# Fitting an antibody to a DUF5615 family PIN-like protein

This site asks a binder to cover leucine and valine side chains that lie among charged ones. Burying the hydrocarbon is generally favorable, but burying a neighboring arginine or carboxylate without a partner is costly. The target is a DUF5615 family PIN-like protein from Hyphomicrobiales, and the binder is an antibody Fv, numbered sequentially along each chain. All complexes here are models, and every binding outcome is predicted from them rather than measured.

Target: MRFLVDAQLPTAVARWISSRGHDAVHVSDLHLQDASDSVIWDLALRESAVIVSKDQDFADRRSRVKMGPQVVWIRIRNSRKAALLARLAEIFTEVEESLLAGETIITAR

Starting Fv: VH: EVQLQQSGAELVKPGASVKLSCTASGFTFRLSLIHWVKQRPEQGLEWIGRILIGLGGTKYDPKFQGKATITADTSSNAAYLQLSSLTSEDTAVYFCARQYSNLTYWGQGTLVTVSS VL: DIVLTQSPASLAVSLGQRATISCRASESVDDDDDNYFHWYQQKPGQPPKLLIYRASNLASGIPTRFSGSGSRTDFTLTINPVEADDVATYYCQQIFDPPVAFGGGTKLEIK

The heavy chain meets target V25, L30, L32 and L43, with R2, R46 and E47 alongside. The light chain reaches target T11, R15 and K81, and both chains contact target D29 and H31. Each variant is compared with the reference, the best design so far, which is initially the starting Fv.

## Heavy-chain N102D

Heavy-chain N102, in CDR-H3, only grazes target R15 and D29. With aspartate there, predicted binding is essentially unchanged, and the reference stays. D102 forms a salt bridge with R15, but desolvation and the nearby acid D29 may cancel the benefit.

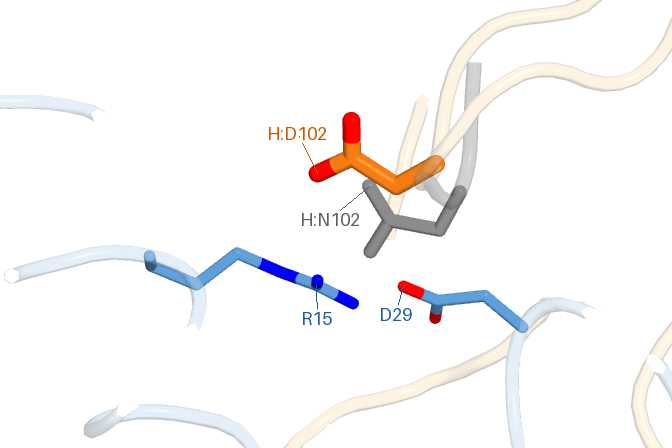
Heavy-chain N102D beside target R15 and D29, with the old side chain gray, the new one orange and target residues blue. Throughout, dashed lines are the polar contacts of just the one model drawn; a bond that most other predictions lack is treated as absent in the text.

## Heavy-chain L55V+N102Q, light-chain D33Q

Heavy-chain L55 rests against target D42, L43 and R46, and N102 lies near R15. Light-chain D33 pairs with target K81. Predicted binding is reduced. Q102 hydrogen-bonds to R15, but the shorter V55 reaches only L43, and the neutral light-chain Q33 contacts K81 without a salt bridge. Either loss could matter.

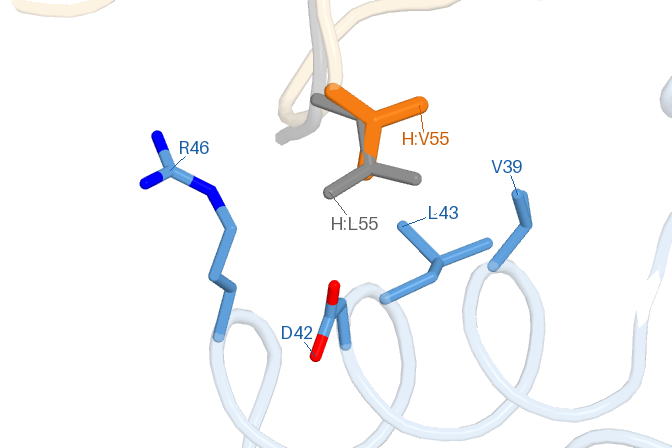
Heavy-chain L55V with target V39, D42, L43 and R46.

## Heavy-chain L33H+L52T, light-chain F96E+P98M

Heavy-chain L33 and L52 flank target L30, also touching H31 and L32 respectively. Light-chain F96 hydrogen-bonds through its backbone to target Q33, and P98 leans on H31. By the model, this variant is far less likely to bind, and no reliable pose emerges. Placing two polar residues against L30 is one plausible cause.

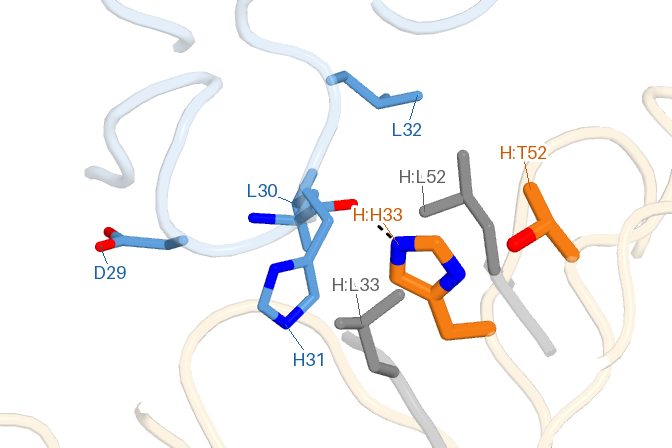
Heavy-chain L33H+L52T with target D29, L30, H31 and L32.

## Heavy-chain S32E+L33H, light-chain F96K

In CDR-H1, S32 skims target L30 and L33 lies against L30 and H31, while light-chain F96 supplies the backbone bond to target Q33. Predicted binding is greatly reduced. The complex is too uncertain to interpret, though a carboxylate and an imidazole would seem poor neighbors for L30.

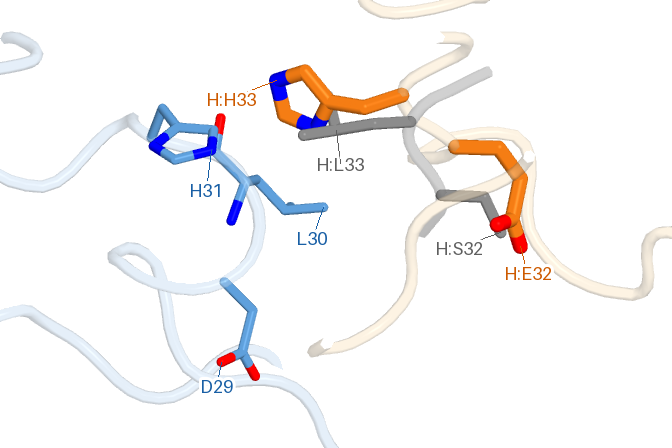
Heavy-chain S32E+L33H with target D29, L30 and H31.

## Heavy-chain R30N+S32L+L52W

Heavy-chain R30 pairs with target E47 while sitting near the like-charged R2. S32 and L52 border target L30. The model makes this variant much less likely to bind and places it differently. N30 loses the salt bridge, heavy-chain L32 meets target R46, and W52 covers target L30, L32 and L43. The added bulk may not fit the original arrangement.

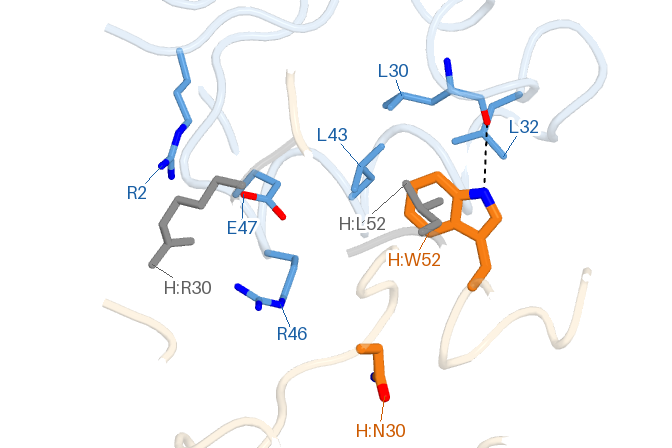
Heavy-chain R30N+L52W with target R2, L30, L32, L43, R46 and E47.

## Heavy-chain S32Y

Heavy-chain S32 has only its glancing contact with target L30. Tyrosine alone greatly reduces predicted binding. The ring adds no real contact, while heavy-chain R30 and L31 come off target R2, and L55 comes off D42. A large side chain here probably disturbs how the loops sit.

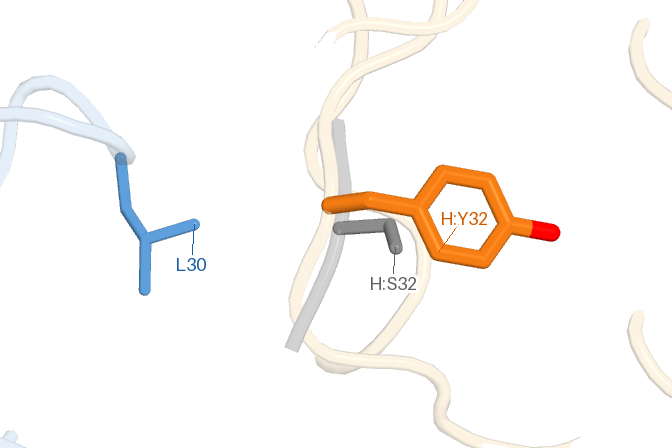
Heavy-chain S32Y beside target L30.

## Heavy-chain L52W+N102D, light-chain P98K

Heavy-chain L52 covers target L30 and L32, N102 is near R15, and light-chain P98 touches target H31. Predicted binding is sharply reduced, with no dependable pose. Since N102D was neutral alone, suspicion falls on the bulky tryptophan, the loss of proline's rigidity, or both.

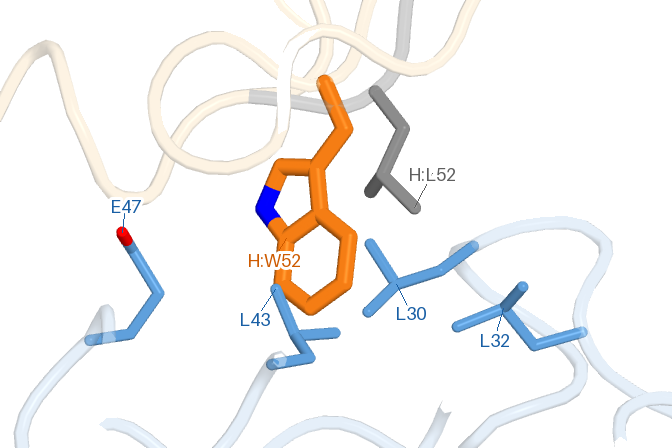
Heavy-chain L52W, laid onto the reference pose, with target L30, L32, L43 and E47.

## Heavy-chain G57I, light-chain D31L+F96L

Heavy-chain G57 has no stable target contact. Light-chain D31 touches target T11 and hydrogen-bonds to S28, and F96 bonds to Q33 through its backbone. Predicted binding is improved, and this variant becomes the reference.

Light-chain L31 keeps the T11 contact without the hydrogen bond, L96 keeps the backbone bond, and heavy-chain I57 brushes target V39. Light-chain D32 gains a bond to the T11 backbone, although heavy-chain R30 loses its salt bridge. Removing a charge from the very acidic CDR-L1 may ease burial, but the three replacements cannot be separated.

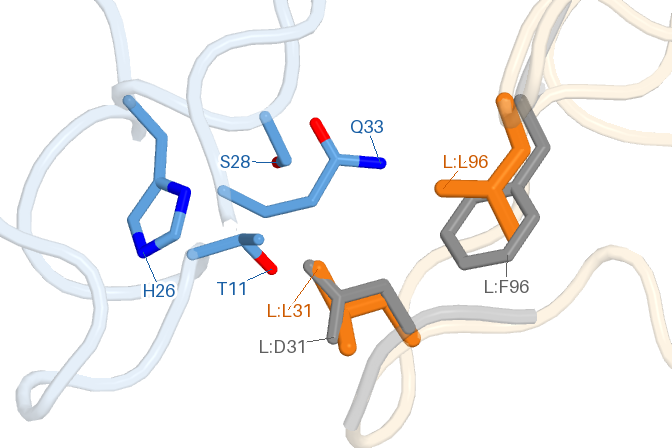
Light-chain D31L+F96L with target T11, H26, S28 and Q33.

## Heavy-chain R30G+L31P+R50W+I53F

Heavy-chain R30 touches target R2, and L31 spans R2, V25 and E47. R50 hydrogen-bonds to target H31, while I53 lies at the margin of L43 and E47. This variant is less likely to bind, by the model. G30 makes little contact, P31 touches L43 and E47 but leaves R2 and V25, and F53 remains marginal. W50 meets H31 without the hydrogen bond. These losses apparently outweigh new bonds from heavy-chain T28 to R2.

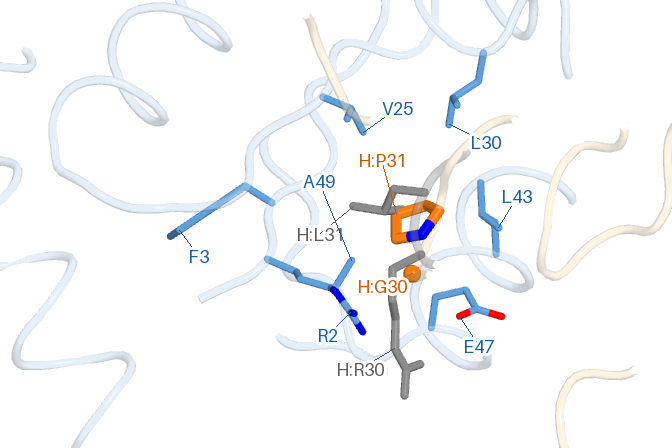
Heavy-chain R30G+L31P with target R2, F3, V25, L30, L43, E47 and A49.

## Heavy-chain L52N, light-chain D34E+L96Y+D97S

Heavy-chain L52 sits on target L30 and L32. Light-chain D34 engages target T11 and R15, L96 bonds to Q33, and D97 skirts H31 and Q33. The result is reduced predicted binding. E34 preserves the hydrogen bond and salt bridge, and S97 stays peripheral. The likelier costs are N52, which scarcely reaches the leucines, and Y96, which loses the backbone bond.

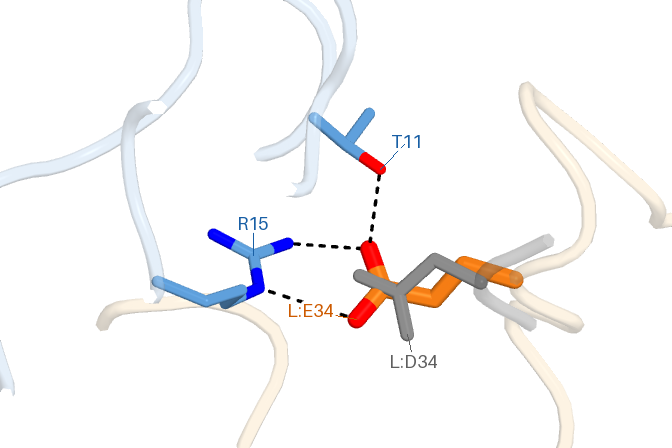
Light-chain D34E with target T11 and R15.

## Heavy-chain L33V+G54P, light-chain D32S+D34T

Heavy-chain L33 contacts target L30 and H31, and the G54 backbone bonds to R46. Light-chain D32 and D34 both hydrogen-bond to target T11, with D34 also pairing with R15. Binding becomes far less likely in the model, which cannot settle on a pose. Proline restricts the backbone and threonine cannot form a salt bridge, so several supports may fail together.

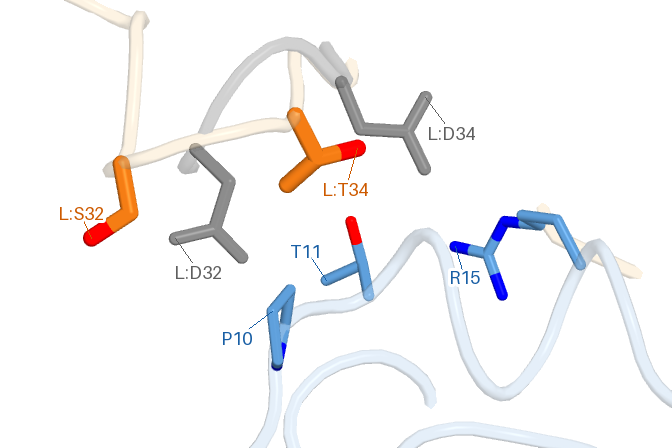
Light-chain D32S+D34T, laid onto the reference pose, with target P10, T11 and R15.

## Heavy-chain L33T, light-chain R54Y+L96Y

Heavy-chain L33 bridges target L30 and H31. Light-chain R54 sits near the like-charged target R15, and L96 bonds to Q33. Predicted binding is greatly reduced. Y54 trades the repulsion for a hydrogen bond, but heavy-chain T33 and R50 both lose H31, and Y96 again loses its backbone bond. The weakened hold on target H31 and Q33 probably dominates.

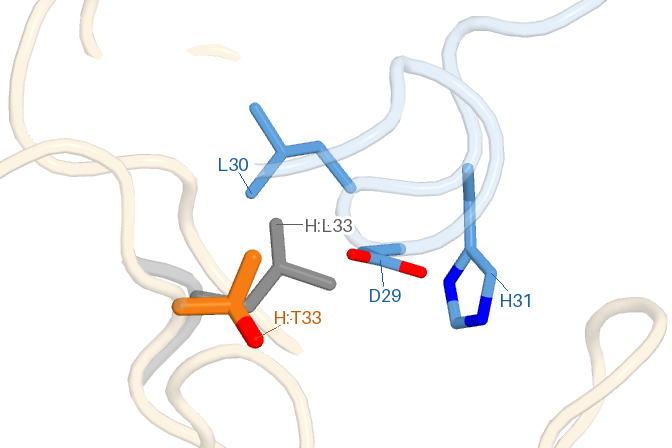
Heavy-chain L33T with target D29, L30 and H31.

## Heavy-chain I53R

Heavy-chain I53, in CDR-H2, makes only slight contact with target L43 and E47. Arginine improves predicted binding and gives a new reference. R53 forms a salt bridge with E47, which had lost its pairing with heavy-chain R30. Heavy-chain L31 also settles onto target L30 and L43. Supplying that countercharge is the likely gain, despite losses elsewhere that include the bond from heavy-chain S101 to target R15.

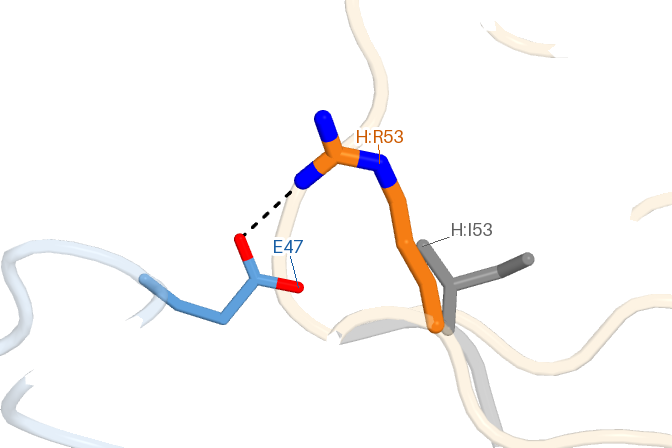
Heavy-chain I53R beside target E47.

## Heavy-chain I34A+N102T+T104V, light-chain N57T

Of these four residues, only heavy-chain N102 comes near the target, grazing R15. By the model the variant is more likely to bind, and it becomes the reference. T102 stays marginal and the other three remain out of contact, so their own contacts do not explain the result. The effect may be indirect, since heavy-chain F29 now meets target D23, R30 bonds to the R46 backbone, and L31 reaches L4.

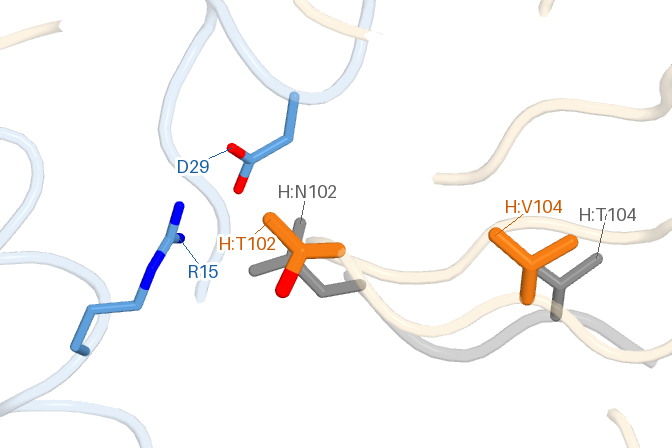
Heavy-chain N102T+T104V with target R15 and D29.

## Heavy-chain L33K+L52G+I57V

Heavy-chain L33 and L52 together cover target L30, H31, L32 and L43, while I57 brushes V39. Predicted binding is much reduced, and no trustworthy pose is found. Lysine would put a charge against the leucines and glycine would leave a gap, either of which could be responsible.

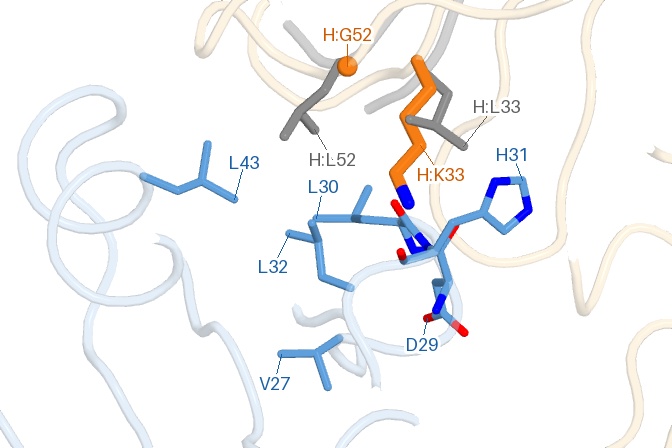
Heavy-chain L33K+L52G, laid onto the reference pose, with target V27, D29, L30, H31, L32 and L43.

## Light-chain L31M

Light-chain L31 rests on target T11. Methionine leaves predicted binding about unchanged, so leucine stays. M31 extends to target S28 and Q33, but light-chain D33 loses its salt bridge to K81 and heavy-chain G54 its bond to R46. The gains and losses seem to balance.

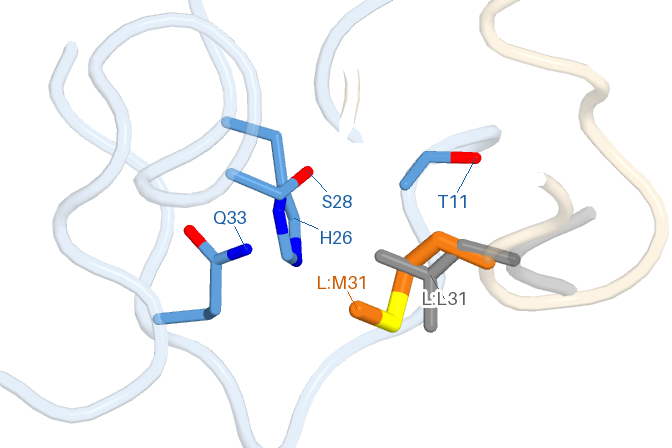
Light-chain L31M with target T11, H26, S28 and Q33.

## Heavy-chain S32M+R50H+S101H, light-chain D32F

Heavy-chain S32 borders target L30, R50 bonds to H31, and S101 bonds to R15. Light-chain D32 touches target P10 and hydrogen-bonds to T11 and K81. The modeled variant is far less likely to bind. H50 keeps its bond, H101 exchanges its R15 bond for bonds to target S18 and A24, and light-chain F32 meets L9 and P10 but loses its hydrogen bonds. Heavy-chain M32 adds no contact while L31 comes off target L4 and A49, suggesting a disturbance like that from S32Y.

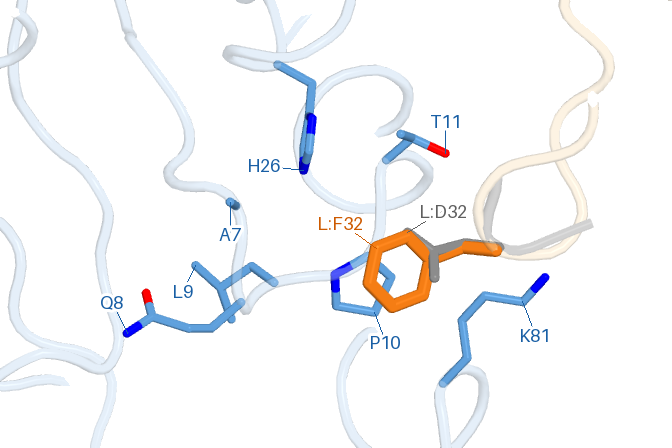
Light-chain D32F with target A7, Q8, L9, P10, T11, H26 and K81.

## The resulting design

The best design carries heavy-chain I34A+I53R+G57I+N102T+T104V and light-chain D31L+N57T+F96L. Its predicted binding is greatly improved over the start, and its interface is modeled with confidence.

Final Fv: VH: EVQLQQSGAELVKPGASVKLSCTASGFTFRLSLAHWVKQRPEQGLEWIGRILRGLGITKYDPKFQGKATITADTSSNAAYLQLSSLTSEDTAVYFCARQYSTLVYWGQGTLVTVSS VL: DIVLTQSPASLAVSLGQRATISCRASESVDLDDDNYFHWYQQKPGQPPKLLIYRASTLASGIPTRFSGSGSRTDFTLTINPVEADDVATYYCQQILDPPVAFGGGTKLEIK

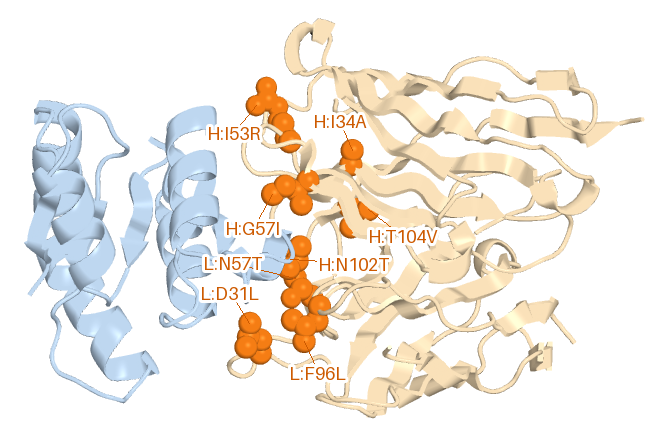
The final complex, with the target pale blue, the binder pale orange and side chains that differ from the start as orange spheres.

## What this target wants

The predictions favor leucines at heavy-chain 31, 33, 52 and 55, covering the hydrophobic surface around target V25, L30, L32 and L43. Every variant that replaces one has reduced predicted binding, although none tests such a replacement alone.

Around that core, the favored design pairs heavy-chain R53 and R30 with target E47, and light-chain D34 and D33 with target R15 and K81. Heavy-chain R50 and light-chain P98 hold target H31, while light-chain Y36 hydrogen-bonds to R15 and D29. Only R53 is shown to help in isolation. Light-chain 31 accepts leucine or methionine against target T11.

The models argue against enlarging heavy-chain S32, putting polar residues against target L30, and giving up the backbone bonds of heavy-chain G54 and light-chain L96. An extra contact is not enough in itself, since both N102D and light-chain L31M add contacts with no predicted gain.